Scientist: The target is a four helix bundle protein from the Microgenomates group, possibly a single domain of it: MNSFDKLKAWQEAHKLVVMIYKVTTSFPKHEMYRLTDQLCRSASSIAAILVEGNSRGSRKEYIHFVFQARASLEELKYHLLLAKDLGYLDESLYNKLMAQVDLVGKLINGLLRYLKSSRNVQYPKSNI

The starting minibinder is: ELSFEGAYSVANNSPFPRLRRVYKRIFRKFFKSQGGDPEEIIKKYSMEELLKMFLKFMEKLFE

The predicted pose of the binder on its target:
């Protein structure tokens, strides 16, 4: 119980990247360097940052990287809403994507709690 | 769904430099852990076997 499931967090982030890539193939071509690029970039950043942060030599750097992943997730949320408002995503597909976004968000926040709780103590003890 | 082909394609084909660099590094380490030659390893195993091996490697990476 002294570790967070970092693999799960990465797996779900990567799944989100794949979902975004697949969905944006149907967007108008004039969005290629605009909304499609922003969606794919923000999603891919989450997955990349989770791997990079783990390879850092200090817990402070890791926490900083995980905050960056959370910021990328918020950016993704906005652009998904914009895609829905522009009519590129129907309500059903938007909700499916947001469910995956919410799952990744919970895992990112859980990782942050885990990293912060072990800051001053060697043993992470939790009754949650 | 996560697939070995899909993840490996990111390392080779992603237009996003940070994502591509990170995934290239992961796969270089993975293939080194399996004997070093990507072409031989990919030819030797099915994609399902490769995914299982890759996820085991990733599990250790995140320890």
């Amino acid at each position: 119980m002294n570790s967070f499931d970092k693999l799960k967090a990465w797996q779900e982030a990567h799944k989100l990247v794949v979902m975004i890539y697949k969905v944006t193939t149907s967007f108008p071509k004039h969005e290629m360097y605009r909304l499609t690029d922003q969606l794919c970039r923000s999603a891919s950043s989450i997955a990349a940052i989770l791997v990079e942060g783990n390879s850092r030599g200090s817990r402070k750097e890791y926490i900083h990287f995980v905050f960056q992943a959370r910021a990328s997730l918020e950016e993704l949320k906005y652009h998904l809403l914009l895609a829905k408002d522009l009519g590129y995503l129907d309500e059903s597909l938007y909700n499916k994507l947001m469910a995956q976004v919410d799952l990744v968000g919970k895992l990112i926040n859980g990782l942050l709690r885990y990293l912060k709780s072990s800051r001053n103590v060697q043993y992470p003890k939790s009754n949650i | 769904e996560l697939s070995f082909e899909g993840a490996y394609s990111v390392a080779n084909n992603s237009p996003f430099p940070r994502l591509r660099r990170v995934y290239k590094r992961i796969f270089r380490k993975f293939f080194k852990s399996q004997g070093g030659d990507p072409e031989e390893i990919i030819k030797k195993y099915s994609m399902e076997e490769l995914l299982k091996m890759f996820l085991k490697f990733m599990e250790k990476l995140f320890e």

Where does it sit?

Colleague: Across a helical face running from the target's Lys6, Leu7, Trp10 and His14 over Val51, Ala48 and Ser44 to Tyr21 and Arg41. All structures and outcomes here are a model's predictions, plausible but untested by experiment.

Scientist: What do p.Gly6Thr, p.Phe16Gln and p.Val22Ala do to the binder?

Colleague: The design comes out ahead in the prediction, and all three carry forward. Thr6, in helix 1, adds a light touch on the target's His14 and Val18. Loop residue Gln16 trades the target's Tyr21 for Ser44, keeping Cys40 and Arg41. Ala22, in helix 2, gives up target Val51, while Leu19 gains target Ala47. Smaller side chains may let helix 2 settle closer, but no mutation is isolated.

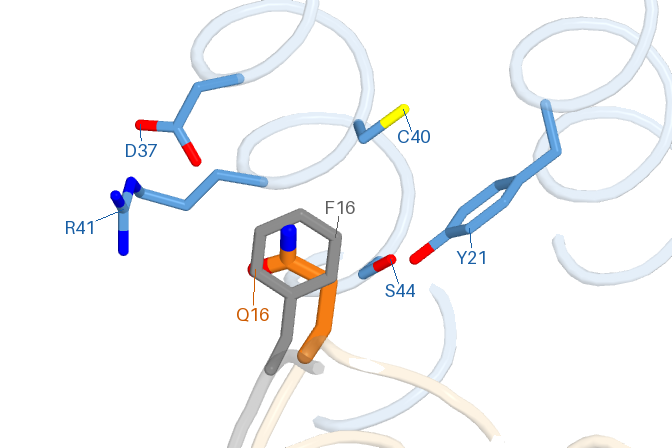
The p.Phe16Gln site near target Tyr21, Cys40, Arg41 and Ser44, with the old side chain gray, the new orange and the target blue. The close-ups each come from a single predicted structure, whose polar contacts are dashed; the description keeps to bonds found in a majority of the models.

Scientist: And p.Leu19Val with p.Glu63Asp?

Colleague: That is a far poorer predicted binder than the best design so far. Leu19 lies against the target's Ser44, Ala47 and Ala48; valine loses Ala47 and picks up Ser45. Terminal Asp63 lets go of target Ser3. Leucine's reach may matter over such small residues.

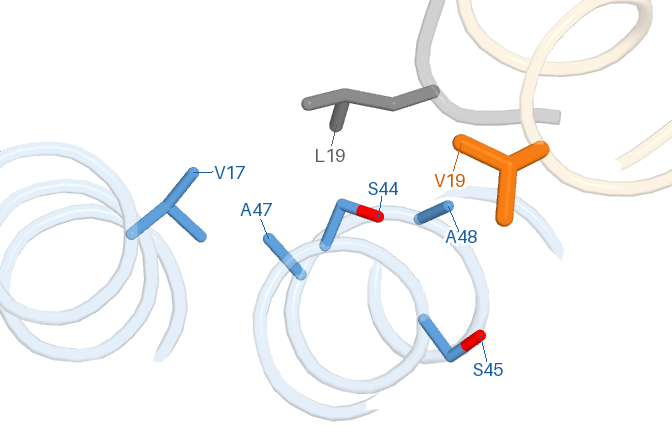
The p.Leu19Val site with target Ser44, Ser45, Ala47 and Ala48.

Scientist: What about p.Pro15Ile and p.Ile26Arg?

Colleague: Binding becomes much less likely, by the model, which finds no reliable placement. Loop residue Pro15 ordinarily rests on target Tyr21, and Ile26 in helix 2 on target Val51. Putting a charge against that valine could be costly, as could loosening the loop.

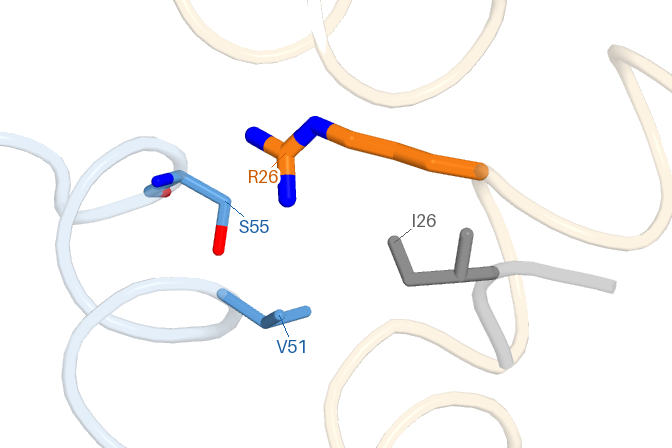
An overlay of p.Ile26Arg on the earlier pose, beside target Val51 and Ser55.

Scientist: Suppose we take p.Glu1Leu, p.Phe54Tyr and p.Glu59Asn.

Colleague: The design falls far behind in the prediction, with no dependable arrangement. Both glutamates only graze the target, while Phe54 in helix 4 meets its Trp10. An added hydroxyl may suit that nonpolar contact poorly.

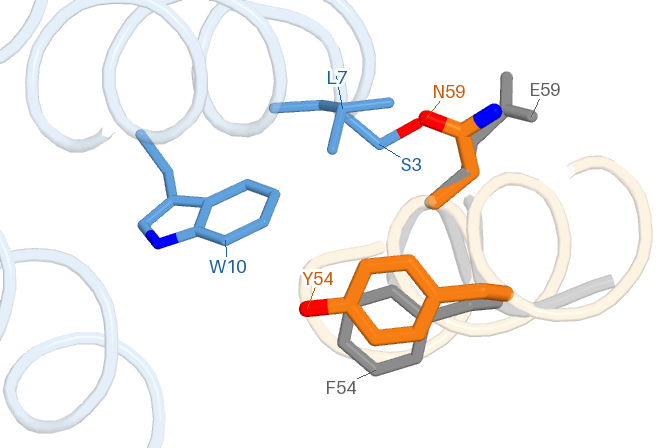
An overlay of p.Glu59Asn and p.Phe54Tyr on the earlier pose, near target Ser3, Leu7 and Trp10.

Scientist: How about p.Leu19Lys, p.Tyr23Gln and p.Met58Ile?

Colleague: They give a much poorer predicted binder, whose position is uncertain. In the best design so far, Tyr23 in helix 2 hydrogen-bonds to the target's Trp10 and His14, and Met58 in helix 4 leans on that tryptophan. Both change, and a charge replaces Leu19, so several supports probably go together.

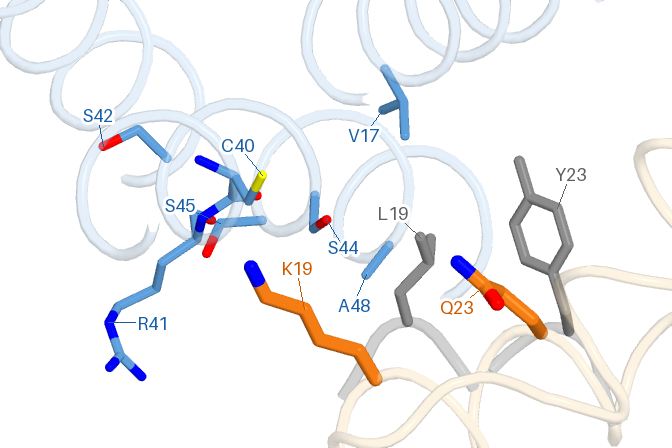
An overlay of p.Tyr23Gln and p.Leu19Lys on the earlier pose, near target Val17, Ser44 and Ala48.

Scientist: And p.Ser14Thr, p.Leu55Phe and p.Leu61Ser?

Colleague: By the model, this design is far less likely to bind, and it has no convincing fit. Loop residue Ser14 brushes target Tyr21. In helix 4, Leu55 brushes target Leu7, Trp10 and Gln11, and Leu61 makes a backbone hydrogen bond to target Asn54. These modest contacts leave the loss unexplained.

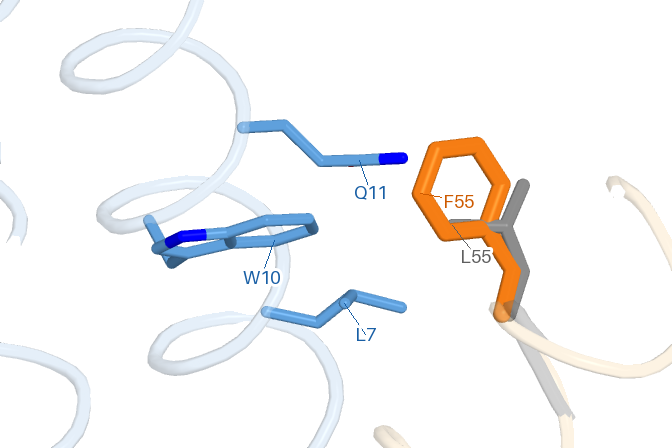
An overlay of p.Leu55Phe on the earlier pose, by target Leu7, Trp10 and Gln11.

Scientist: What if p.Leu55Phe accompanies p.Tyr23Phe?

Colleague: The prediction puts that far behind, without a trustworthy complex. Phe23 lacks the hydroxyl for hydrogen bonding to the target's Trp10 and His14, though Phe55 could also be responsible.

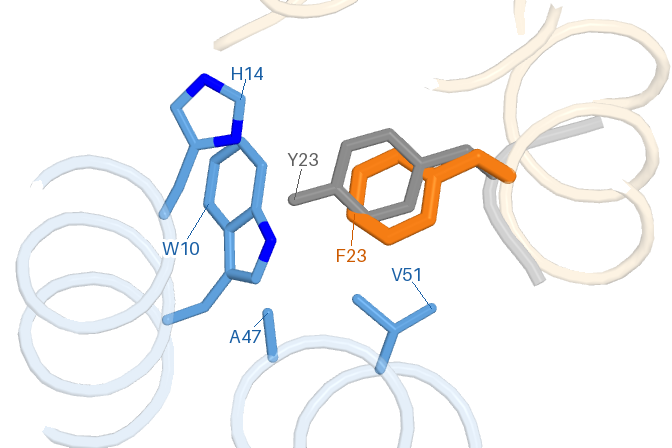
An overlay of p.Tyr23Phe on the earlier pose, amid target Trp10, His14, Ala47 and Val51.

Scientist: What of p.Leu2Gln, p.Gln16Glu and p.Leu55Phe?

Colleague: It is a far poorer predicted binder. Near the binder's N terminus, Leu2 covers the target's Trp10, Gln11 and His14; polar Gln2 holds none of them. Phe55 also disengages. Glu16 forms a salt bridge with target Arg41 but loses Cys40, and the new charge pair apparently cannot compensate.

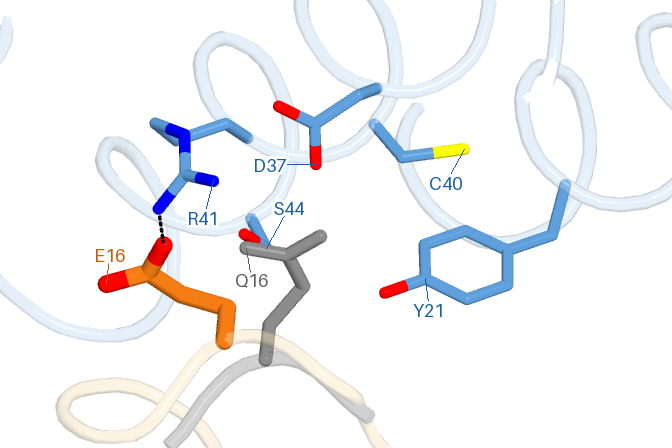
The p.Gln16Glu site with target Cys40, Arg41 and Ser44.

Scientist: And p.Tyr23Phe with p.Leu55Ile?

Colleague: This comes out far behind in the prediction, with no settled placement. Changing the substitution at 55 doesn't rescue Phe23, which casts more suspicion on the missing hydroxyl, although Leu55 is still being replaced.

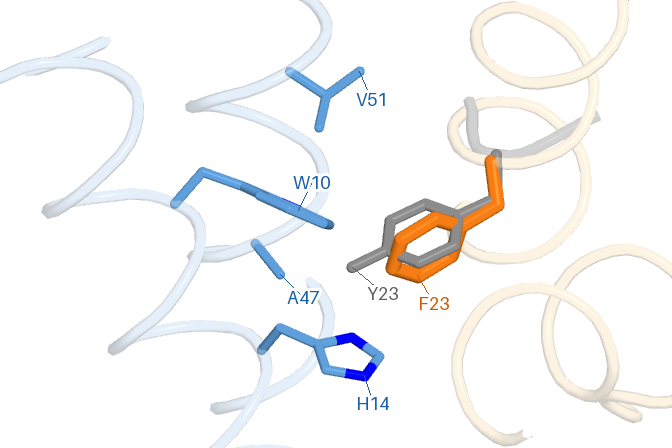
An overlay of p.Tyr23Phe on the earlier pose, facing target Trp10 and His14.

Scientist: What happens with p.Val10Ile and p.Pro38Ala?

Colleague: The design is more likely to bind, by the model, and becomes the best design so far. Ile10 in helix 1 adds a faint contact with target Val17 to the one with His14. Position 38, in helix 3, stays off the interface, where alanine may favor the helix. Glu59 gains target Leu7, but other contacts lapse, so the explanation is incomplete.

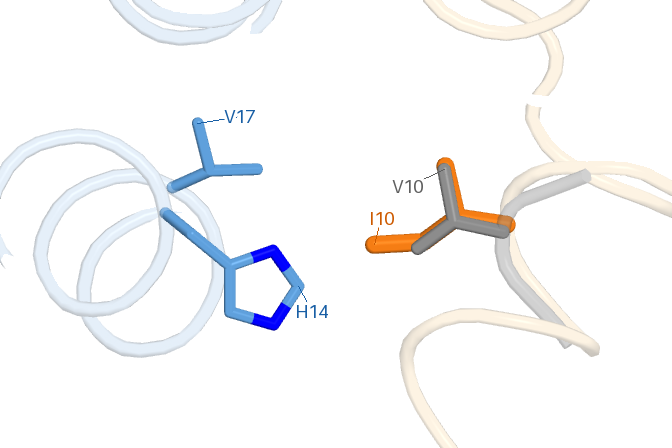
The p.Val10Ile site beside target His14 and Val17.

Scientist: Then p.Ser3Thr, p.Asn13Glu and p.Lys52Glu?

Colleague: The design comes out about level in the prediction, so these aren't kept. None of the three binder positions steadily touches the target before or after, which probably explains the tolerance.

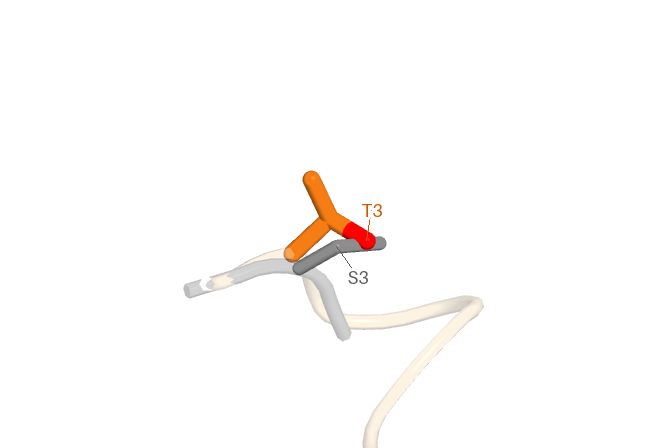
The p.Ser3Thr site, with no target residue near enough to draw.

Scientist: How do p.Ile10Gly, p.Arg18Tyr and p.Leu19Ile fare?

Colleague: Predicted binding is much poorer, and the model cannot place the binder reliably. Arg18 in helix 2 normally lies along the target's Ala48 and Ile49 and pairs with its Glu52. Tyrosine cannot make that salt bridge, glycine may weaken helix 1, and isoleucine reshapes the contact at 19.

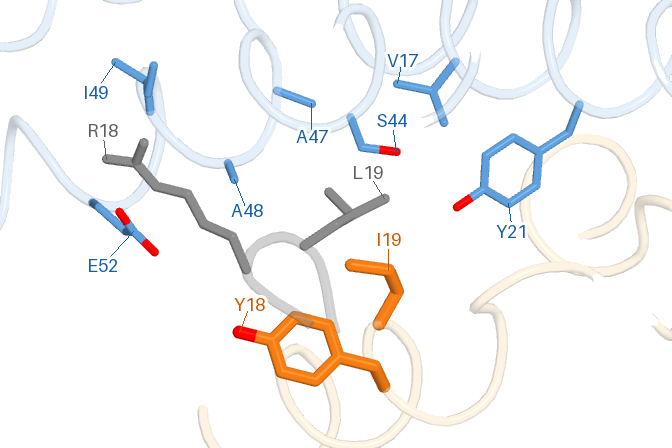
An overlay of p.Arg18Tyr and p.Leu19Ile on the earlier pose, near target Ser44, Ala48, Ile49 and Glu52.

Scientist: And p.Ala7Ile with p.Phe62Leu?

Colleague: This is a better predicted binder, and both mutations are kept. In helix 1, Ala7 only grazes target His14, whereas Ile7 presses against both His14 and Trp10. In helix 4, Leu62 exchanges the target's Trp10 for Val51, keeps Lys6 and Leu7, and adds a backbone hydrogen bond to Lys6. Binder Tyr23 and Met58 also reach that valine, suggesting a snugger hydrophobic cluster.

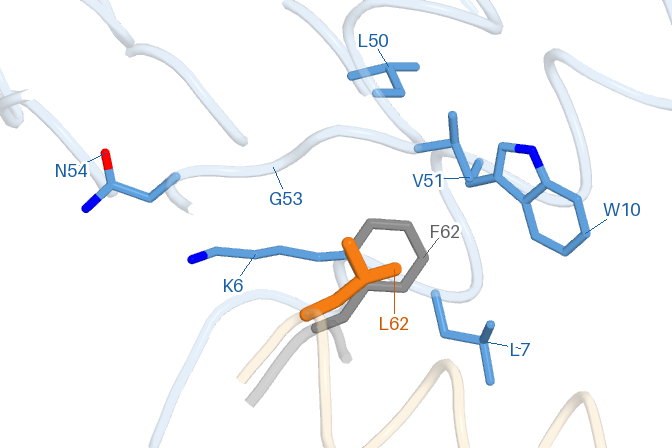
The p.Phe62Leu site among target Lys6, Leu7, Trp10 and Val51.

Scientist: On that background, what about p.Tyr23Phe and p.Glu63Gln?

Colleague: The model makes binding far less likely. Phe23 loses the hydrogen bonds to the target's Trp10 and His14 and scarcely meets the tryptophan. Position 63 skims target Lys6 either way. Every Phe23 design does badly, implicating the hydroxyl, though each has a second mutation.

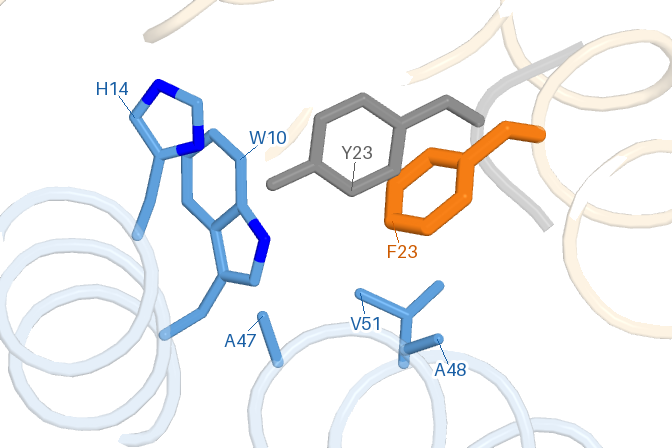
The p.Tyr23Phe site with target Trp10, His14 and Val51.

Scientist: What do p.Gln16Trp and p.Ala22Met do?

Colleague: They leave the design far behind in the prediction. Trp16 gives up the target's Ser44 but gains Tyr21, Met32 and a hydrogen bond to Asp37, and Met22 reaches its Val51. Meanwhile the binder's Arg18, Leu19 and Tyr23 lose target Ile49, Ala47 and Val51, respectively. The added bulk may lever helix 2 away.

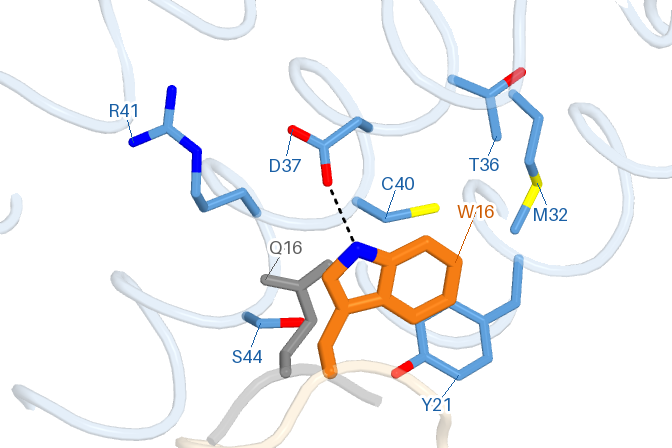
The p.Gln16Trp site with target Tyr21, Met32, Asp37 and Arg41.

Scientist: And p.Leu2His with p.Phe54Lys?

Colleague: The result is a much poorer predicted binder, lacking a credible placement. Leu2 lies on the target's Gln11 and His14, and Phe54 now just brushes its Trp10. Both replacements are more polar, and lysine might also disturb the binder's own packing.

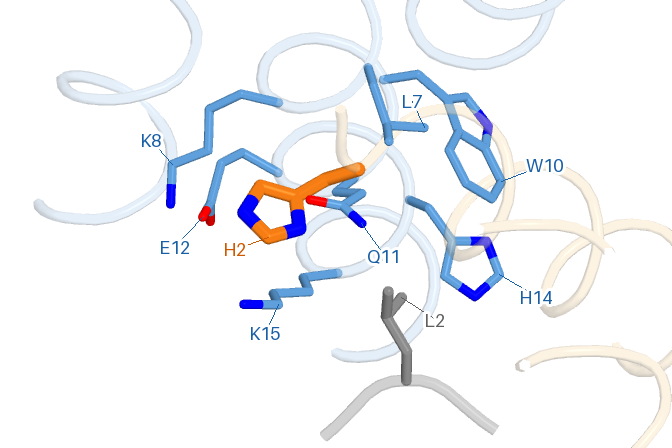
An overlay of p.Leu2His on the earlier pose, near target Trp10, Gln11 and His14.

Scientist: How about p.Arg18Gln and p.Leu62Glu?

Colleague: That design is far less likely to bind, by the model. Gln18 swaps the target's Ile49 for Ser45. Glu62 still touches target Lys6 but loses the backbone hydrogen bond, Leu7 and Val51. A carboxylate probably suits that greasy patch badly.

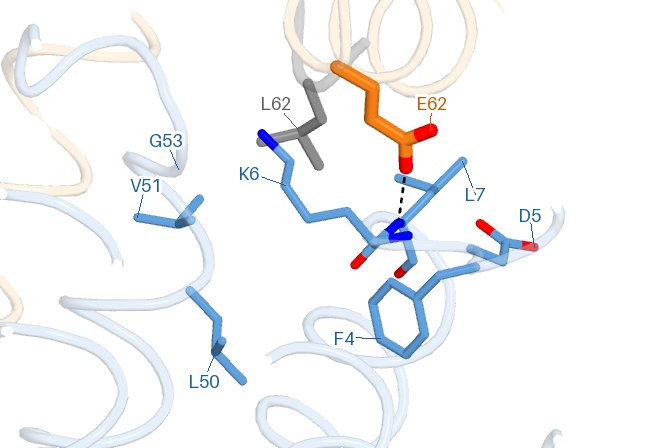
The p.Leu62Glu site beside target Lys6, Leu7 and Val51.

Scientist: And p.Leu19Ile with p.Arg25Ala?

Colleague: The prediction leaves it far behind, with no firm placement. Arg25 in helix 2 sits against target Arg56, so alanine should ease repulsion, though it also removes packing. Isoleucine, branched near the backbone, may fit the target's Ser44, Ala47 and Ala48 less well than leucine.

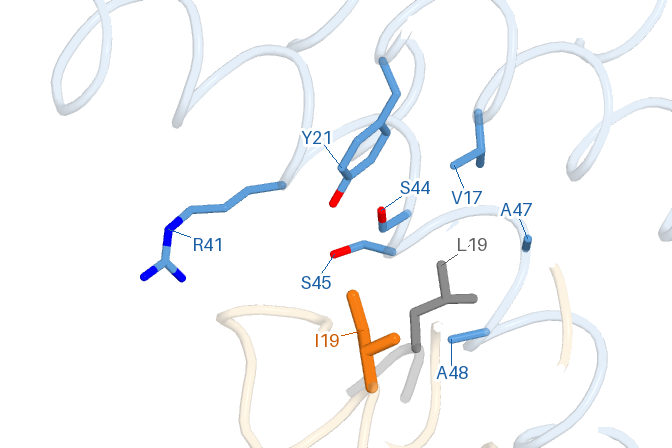
An overlay of p.Leu19Ile on the earlier pose, over target Ser44, Ala47 and Ala48.

Scientist: Which design is best overall?

Colleague: The one combining p.Gly6Thr, p.Ala7Ile, p.Val10Ile, p.Phe16Gln, p.Val22Ala, p.Pro38Ala and p.Phe62Leu. It is a far better predicted binder than the start, with a confidently modelled interface: ELSFETIYSIANNSPQPRLRRAYKRIFRKFFKSQGGDAEEIIKKYSMEELLKMFLKFMEKLLE

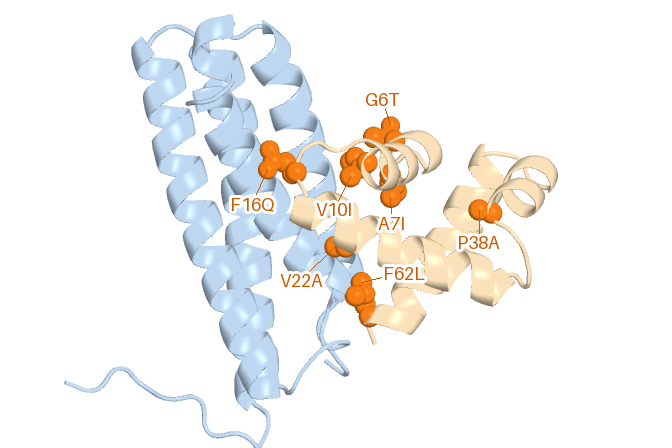
The whole final complex, with the target pale blue, the binder pale orange and the mutated side chains as orange spheres.

Scientist: So what does this target want?

Colleague: The predictions favor hydrophobic cover around the target's Leu7, Trp10, His14 and Val51, supplied by binder Leu2, Ile7, Met58 and Leu62, with Tyr23 hydrogen-bonding to the tryptophan and histidine. Over the target's Ser44, Ala47 and Ala48 they favor binder Leu19, flanked by neutral Gln16, long Arg18 and small Ala22. They disfavor losing the hydroxyl at 23, replacing Leu19 or Leu55, adding bulk at 16 and 22 together, and putting polar side chains at 2 or 62. Because the mutations come in groups, each single-position preference remains an inference.